Mutation series on a minibinder against a Pedobacter DinB-like protein

A histidine sat in the middle of the site, on a helix of the target, with a phenylalanine one turn before it and a tyrosine two turns after. The target was a DinB-like domain-containing protein from Pedobacter, possibly a single domain of it. All structures and binding changes here came from computational modelling, and none was measured.

Target sequence: MTKQDYIHIYERDLQRLITEMEAYGQQEEIWLTAPGISNTAGHLTQHLIGNLRTFVCLPMGGFPYERDREAEFKAVRFTYEALLKELYALKADVKTSIEKLEDLDAAYPIEVKEVYEGQTNDFMLCHLLAHLAYHTGQINYHRRLLTK

Starting minibinder, 93 residues: SKYSEEEKIEVFARAIERISKGDKKASELMKDFLKRMMPGVDDLVIDALVKHMAKMSKGGKGYAKMFFEDFGDDNMDELFKEFKEELEEIEKQ

A model of the two together, with the target as the first chain:
């Protein structure tokens, strides 16, 4: 995958997530629970923001961020409107961060993740893109199954 | 889950090691597993992930740990069972 492929697909997939979150009929529904659901759409969205801020925006774009991963899943950290605002900001900052990359094949910064042979910016962007799409799919089914 | 996280990591890492040594059957097994586990992910992204696994000169245990931290699902037992059984068939060669 090229740098321009990542810019295009990340922008598209973050917009898909925004569209899923905007499709909830009532804003509190993003926090609905049910048997067999490990995480609500609100918690998954908080997680995706923390994940991409930590692993893309900070190391590639220089955007300061202090992650509290446990709070992403255990707390309601954001109102619905705050989540949407954060998603639009995230979409812009992910694009800026990838645009700043000089070399996709360069080693991914070790201070962010445990280093292993073959871990590059390219590999991390690929992994994190799959992770974004995966949870966006879970959010789509949360909305479709738990709301009218 | 019927499978511990440690067992999932160990089996996944064994597949990555075979992929890194050029085992095409292990590569196709991994692509099938990832496509079925993550149906909303583009084939381009899946192919790129497996291509990166092929470049790992040491076992992929570090990545396997990261993978299951990020993609762990209580309902993956049936997919994982199939993956493990097919890998064991490949390993019997």
């Amino acid at each position: 995958m090229t740098k321009q492929d990542y810019i295009h697909i990340y922008e598209r997939d973050l917009q898909r997530l925004i569209t899923e979150m905007e499709a909830y009929g009532q804003q509190e529904e993003i926090w609905l629970t049910a048997p067999g659901i490990s995480n609500t759409a609100g918690h998954l969205t908080q997680h995706l923001i923390g994940n991409l801020r930590t692993f893309v925006c900070l190391p590639m774009g220089g955007f300061p961020y202090e992650r509290d991963r446990e709070a992403e899943f255990k707390a309601v950290r954001f109102t619905y409107e705050a989540l949407l605002k954060e998603l639009y900001a995230l979409k812009a900052d992910v694009k800026t961060s990838i645009e700043k990359l000089e070399d996709l094949d360069a080693a991914y910064p070790i201070e962010v993740k445990e280093v292993y042979e073959g871990q590059t910016n390219d590999f991390m962007l690929c992994h994190l893109l799959a992770h974004l799409a995966y949870h966006t799919g879970q959010i789509n089914y949360h909305r479709r199954l738990l709301t009218k | 889950s019927k499978y511990s996280e440690e067992e999932k990591i160990e089996v996944f890492a064994r597949a990555i090691e075979r992929i890194s040594k050029g085992d095409k059957k292990a590569s196709e097994l991994m692509k099938d597993f990832l496509k079925r586990m993550m149906p909303g992910v583009d084939d381009l992204v899946i192919d790129a992930l497996v291509k990166h696994m092929a470049k790992m000169s040491k076992g992929g245990k570090g990545y396997a740990k990261m993978f299951f931290e990020d993609f762990g699902d209580d309902n993956m037992d049936e997919l994982f069972k199939e993956f493990k059984e097919e890998l064991e068939e490949i390993e019997k060669q």

At the start, that histidine, the target's His127, was surrounded by Leu49 from binder helix 3 and by Tyr63, Met66, Asp70 and Phe71 from helix 4. The target's Phe123 and Tyr134 flanked this patch. Each step mutated the best design so far, the incumbent, and was compared with it.

Step 1, M56D, was worth a look because it hardly moved predicted binding. Met56, in a binder loop, had rested against the target's Phe123, whereas the aspartate found no lasting partner. Binder Tyr63 also lost its hold on target His127, while Met66 and Asp70 reached target Tyr116, perhaps in compensation. The starting design stayed the incumbent.

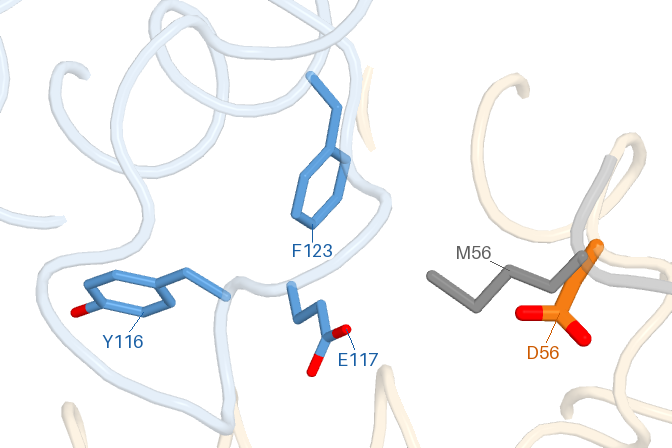
M56D near target Tyr116, Glu117 and Phe123, with the old side chain gray, the new one orange and target residues blue. Each close-up shows one of several predicted models, with close polar atoms joined by dashes; only those that persist from model to model count as bonds in the text.

In step 2, on the matter of Y63F, modelled binding suffered badly. The helix 4 ring still lay against the target's Phe123 and now met Tyr116, but it neither hydrogen-bonded to His127 nor leaned on it. Phenylalanine lacks only the hydroxyl, so that group probably mattered, although the same bond had vanished harmlessly in step 1 and may not be the whole explanation.

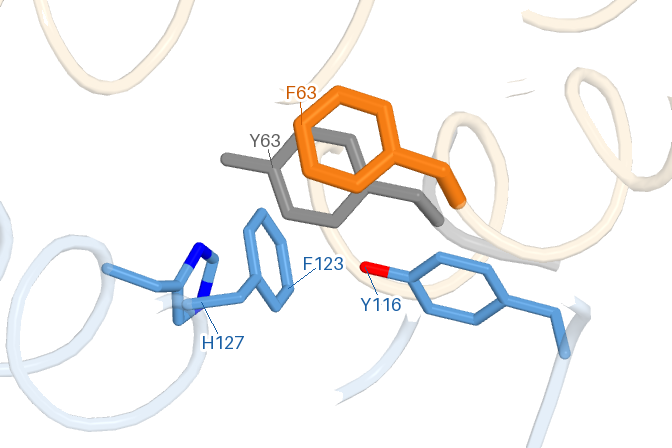
Y63F with target Tyr116, Phe123 and His127.

The status of H52D with G72N, step 3, was diminished predicted affinity. His52 in binder helix 3 had covered the target's Asp122, Phe123 and Cys126. The aspartate kept only Phe123 and put a negative charge beside Asp122, a plausible source of repulsion. The new loop residue Asn72 only grazed target Tyr134, and its share could not be separated.

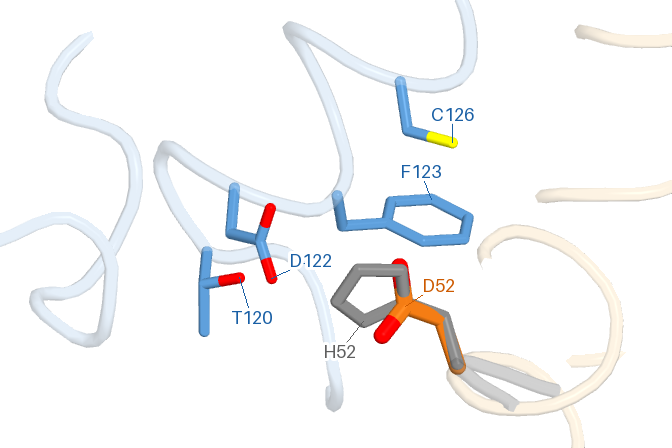
H52D with target Asp122, Phe123 and Cys126.

The binder with F71N, step 4, was a far weaker predicted hit than the incumbent. Phe71 in helix 4 had spanned the target's His127, Ala130, His131 and Tyr134. Asparagine reached only Tyr134 and lost the backbone hydrogen bond to it. The small Ala130 probably leaves a hollow among the target's rings that a phenyl group fills well.

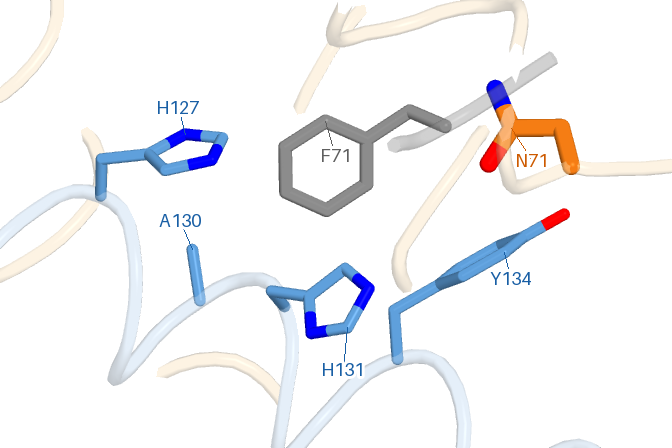
F71N with target His127, Ala130, His131 and Tyr134.

For the A48W and F71N variant of step 5, the computed strength of binding shrank sharply. In helix 3, Ala48 had touched the target's Met1, and the tryptophan lay on Cys126 instead. Binder Asn71 merely brushed the site that phenylalanine had filled. Whatever its own effect, the added bulk at position 48 did not rescue F71N.

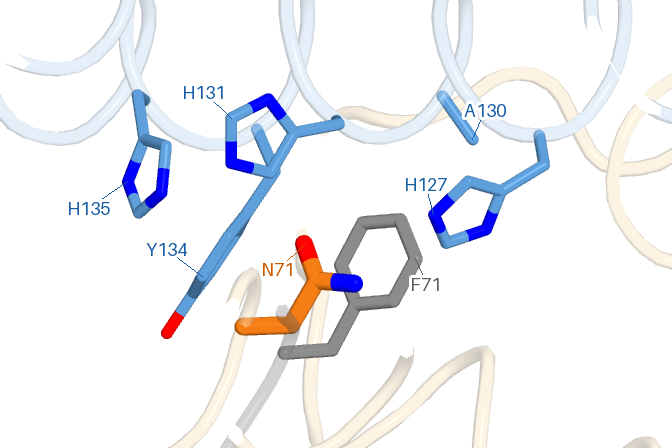
F71N with target His127, Ala130, His131, Tyr134 and His135.

Per the model, K25E with M37L in step 6 appeared to boost binding greatly. Both lay in binder helix 2, where position 25 had no stable target contact before or after. Met37 had only skimmed the target's Tyr134, while leucine settled against it, suggesting that a branched, less flexible side chain suited the ring. Neither mutation was tested alone, and both passed into the new incumbent.

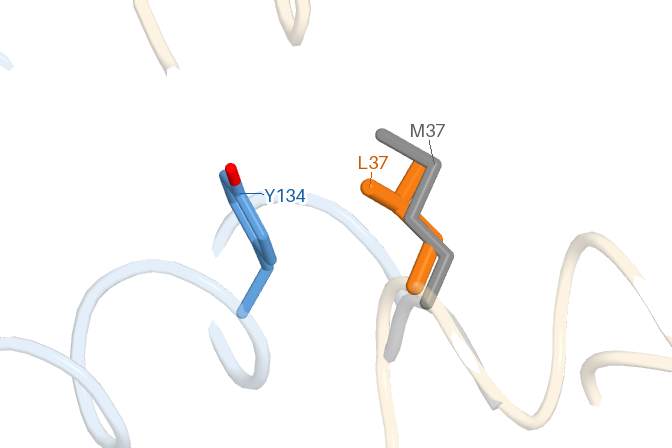
M37L with target Tyr134.

Step 7, H52M, merited a look because it impaired predicted binding. In helix 3, methionine kept the histidine's contacts with target Asp122 and Phe123 and added Cys126, so local packing did not explain the decline. Farther off, binder Met66 moved from target Lys113 to Tyr116, and binder Asp74 lost its hydrogen bond to Gln138. His52 was kept.

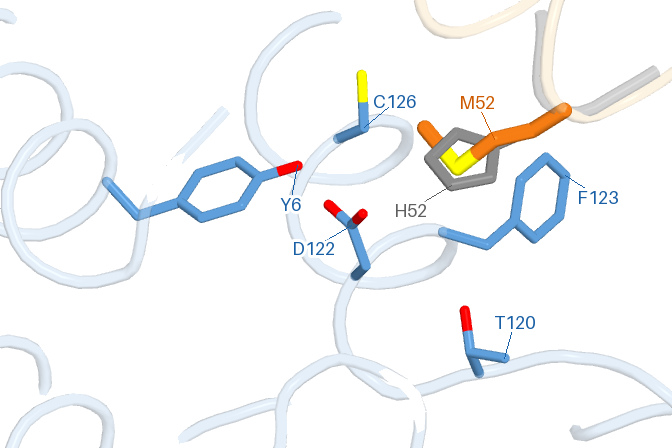
H52M with target Asp122, Phe123 and Cys126.

As for D70I in step 8, computed binding suffered heavily. Isoleucine sat against the target's His127 and His131, as the helix 4 aspartate had, but could not hydrogen-bond to His127. The binder's contacts with target Lys113 and Gln138 also lapsed. The histidine pair seemed to need a polar partner here, for which hydrophobic bulk was no substitute.

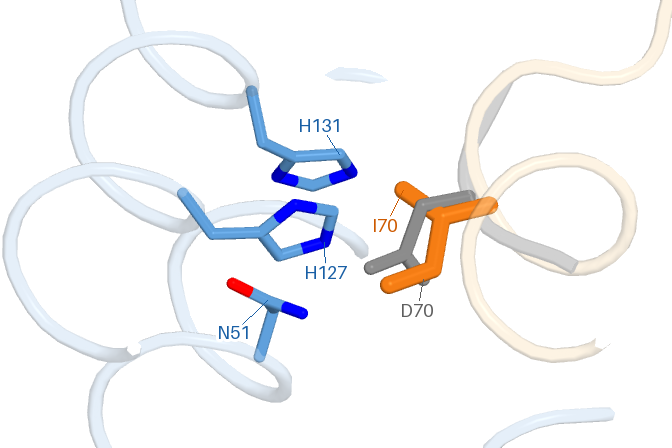
D70I with target Asn51, His127 and His131.

Step 9, L49H with D73H, left predicted affinity much diminished versus the incumbent. His49 in helix 3 kept leucine's contacts with target Cys126 and His127. In the loop after helix 4, His73 traded a hydrogen bond to target Asn39 for contact with Tyr134. Either burying a polar ring or losing that bond could have been responsible.

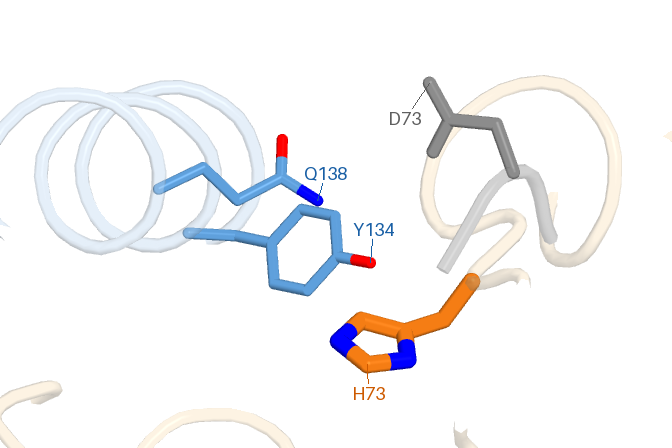
D73H with target Tyr134 and Gln138, the old binder laid onto the new pose.

With Y63G and F71K in step 10, the binder was modelled as a much weaker hit. Glycine gave up everything Tyr63 had done at the target's Phe123 and His127, and lysine retained only Tyr134 among Phe71's partners. Helix 4 had thus lost aromatic rings at two positions already sensitive to single mutations.

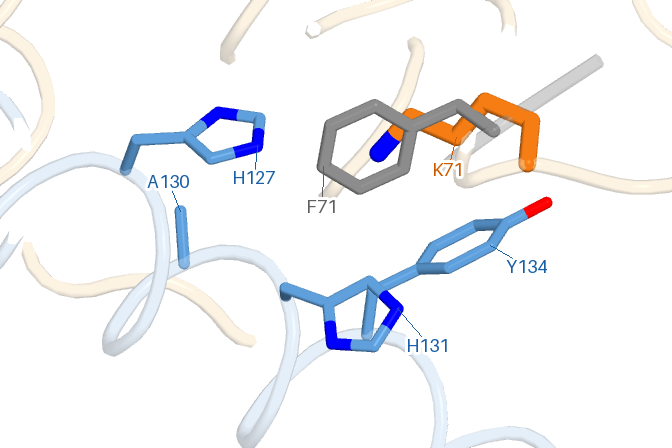
F71K with target His127, Ala130, His131 and Tyr134.

For the M38Y and Y63H variant, step 11, expected binding strength fell steeply. Loop residue Met38 had touched target Ala130 and Tyr134, and tyrosine kept only the latter. Binder His63 stayed on target Phe123 but lost His127, probably being too short to stand in for tyrosine. That echoed Y63F, though either mutation could have contributed.

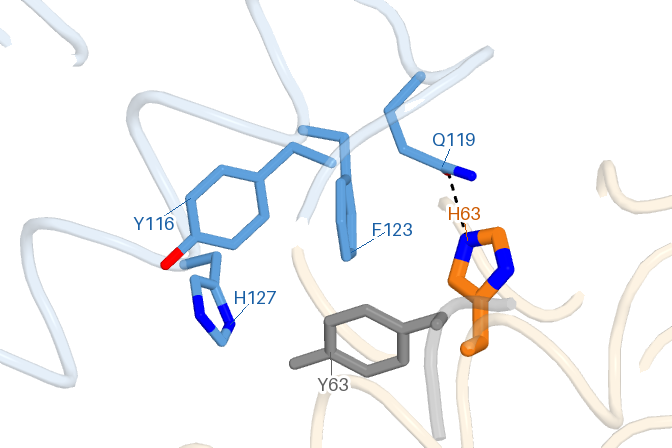
Y63H with target Tyr116, Gln119, Phe123 and His127.

According to the calculation, G62M with Y63S in step 12 appeared to compromise binding severely. In helix 4, Gly62 had scarcely met the target's Tyr116, and methionine reached out to Val115. Serine abandoned target Phe123 and His127 for a faint touch on Gln119. The new contact with the target loop apparently could not replace the tyrosine's, though the two effects were not separated.

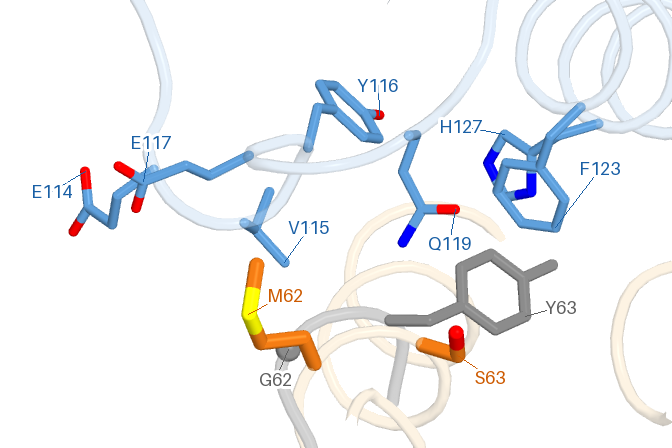
Y63S and G62M with target Val115, Tyr116, Gln119, Phe123 and His127.

Step 13, L49E, was worth noting because it strongly impaired modelled binding. The helix 3 glutamate gained a hydrogen bond to target His127 but left Cys126. Binder Met38 and Leu44 also lost contacts, and the salt bridge from Asp42 to target Arg12 opened. Burying a charge likely cost more than the bond repaid, and a preference for a nonpolar residue would fit step 9 too.

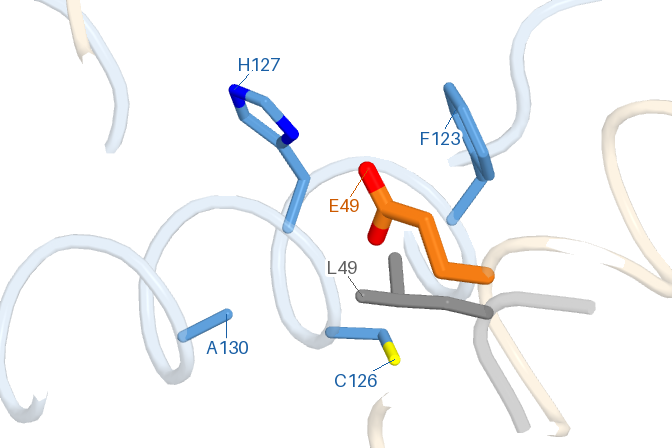
L49E with target Phe123, Cys126, His127 and Ala130.

In the case of V45A with F71Y, step 14, predicted binding suffered greatly. Shortening Val45 in helix 3 removed its contact with target Leu129. Binder Tyr71 kept the target's His127, His131 and Tyr134 and hydrogen-bonded to the His131 backbone, but came off Ala130. The salt bridge to target Arg12 was lost as well. A gap at position 45, a ring displaced by its hydroxyl, or both could account for this.

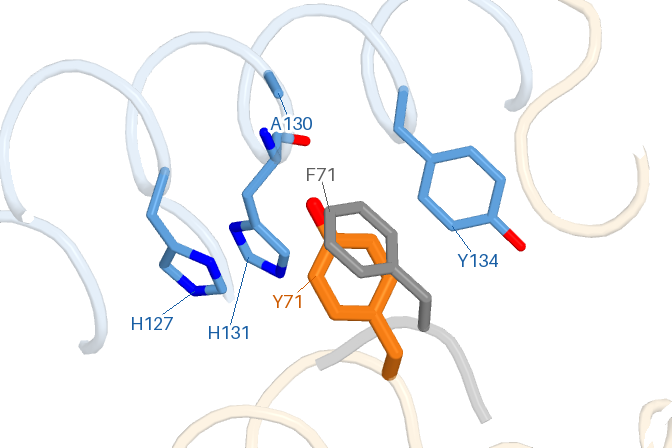
F71Y with target His127, Ala130, His131 and Tyr134.

The status of V41A, step 15, was improved predicted affinity over the incumbent. The loop valine had pressed on target Ala130 and Ala133, while alanine hardly reached Ala133. Elsewhere, binder Asp42, His52 and Asp73 gained contacts with target Ile9, Cys126 and Tyr134, respectively, though Leu49 left His127. The smaller side chain may have let the surrounding interface settle closer. V41A joined K25E and M37L in the incumbent.

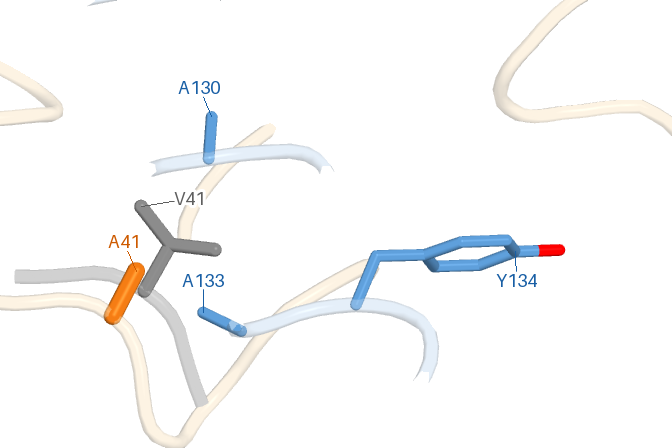
V41A with target Ala130, Ala133 and Tyr134.

The binder carrying L37Y and F71V, step 16, was a far weaker computed hit. Tyr37 in helix 2 lay on the target's Tyr134 as leucine had. Val71 also touched Tyr134 but no longer packed against His127, Ala130 or His131. The missing phenyl ring was the likelier cause given step 4, although L37Y was never tried alone.

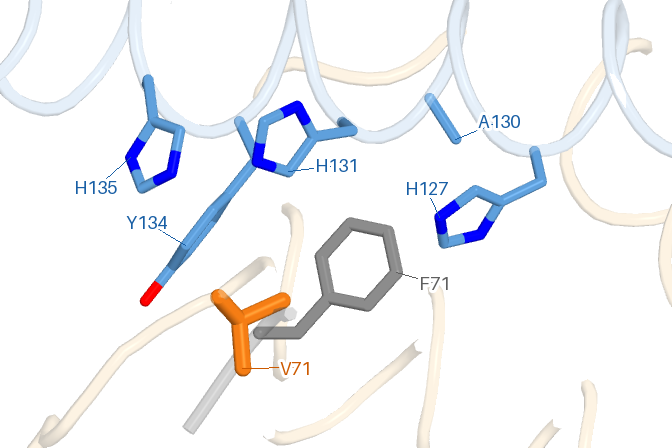
F71V with target His127, Ala130, His131 and Tyr134.

For the E25K and D47N variant of step 17, predicted binding strength persisted at about the same level. Neither position 25 in helix 2 nor position 47 in helix 3 held a lasting target contact in either form. Restoring Lys25 with so little effect suggested that M37L had driven step 6, though D47N kept this from being a clean test. The incumbent stood.

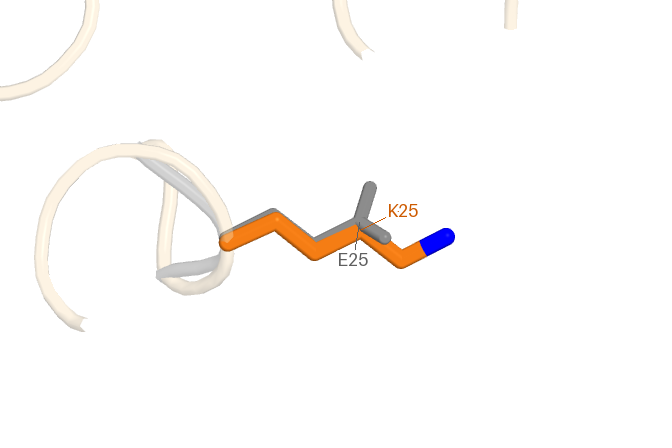
E25K, with no target residue close enough to be drawn.

The best design overall came from step 15 and carried K25E, M37L and V41A. It was predicted to bind far better than the start, and its interface was modelled with confidence.

Final sequence: SKYSEEEKIEVFARAIERISKGDKEASELMKDFLKRLMPGADDLVIDALVKHMAKMSKGGKGYAKMFFEDFGDDNMDELFKEFKEELEEIEKQ

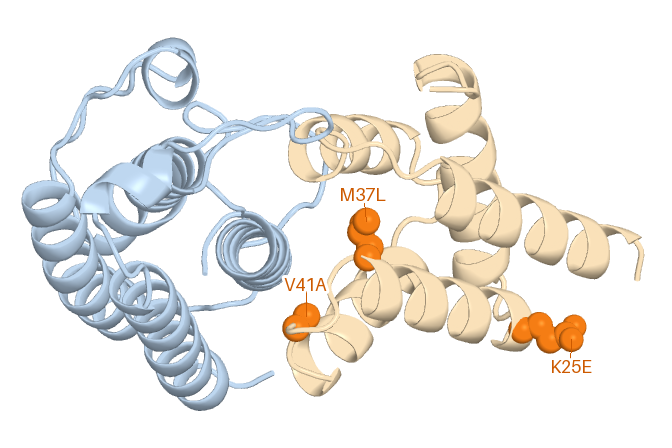
The whole final complex, with the target pale blue, the binder pale orange and the side chains that differ from the start as orange spheres.

The predictions favored a binder that enclosed the target's His127 with three residues of helix 4. These were a tyrosine at 63 to lie on Phe123 and hydrogen-bond to the histidine, an aspartate at 70 to give it another polar partner, and a phenylalanine at 71 to cover Ala130 between His127, His131 and Tyr134. In helix 3, they preferred a nonpolar leucine at 49 against target Cys126 and a histidine at 52 beside Asp122 and Phe123. Toward the target's Tyr134, the best design had leucine at 37, methionine at 38 and a small alanine at 41. Aspartates lined its rim, with Asp42 pairing with target Arg12, and Asp73 and Asp74 hydrogen-bonding around Ser38, Asn39 and Gln138.

The models argued against removing the hydroxyl at 63, replacing the phenyl ring at 71, making 70 hydrophobic or putting methionine at 52. They also disfavored a carboxylate at 49 and, on the evidence of a paired mutation, at 52. Positions 25, 47 and 56 tolerated the mutations tried.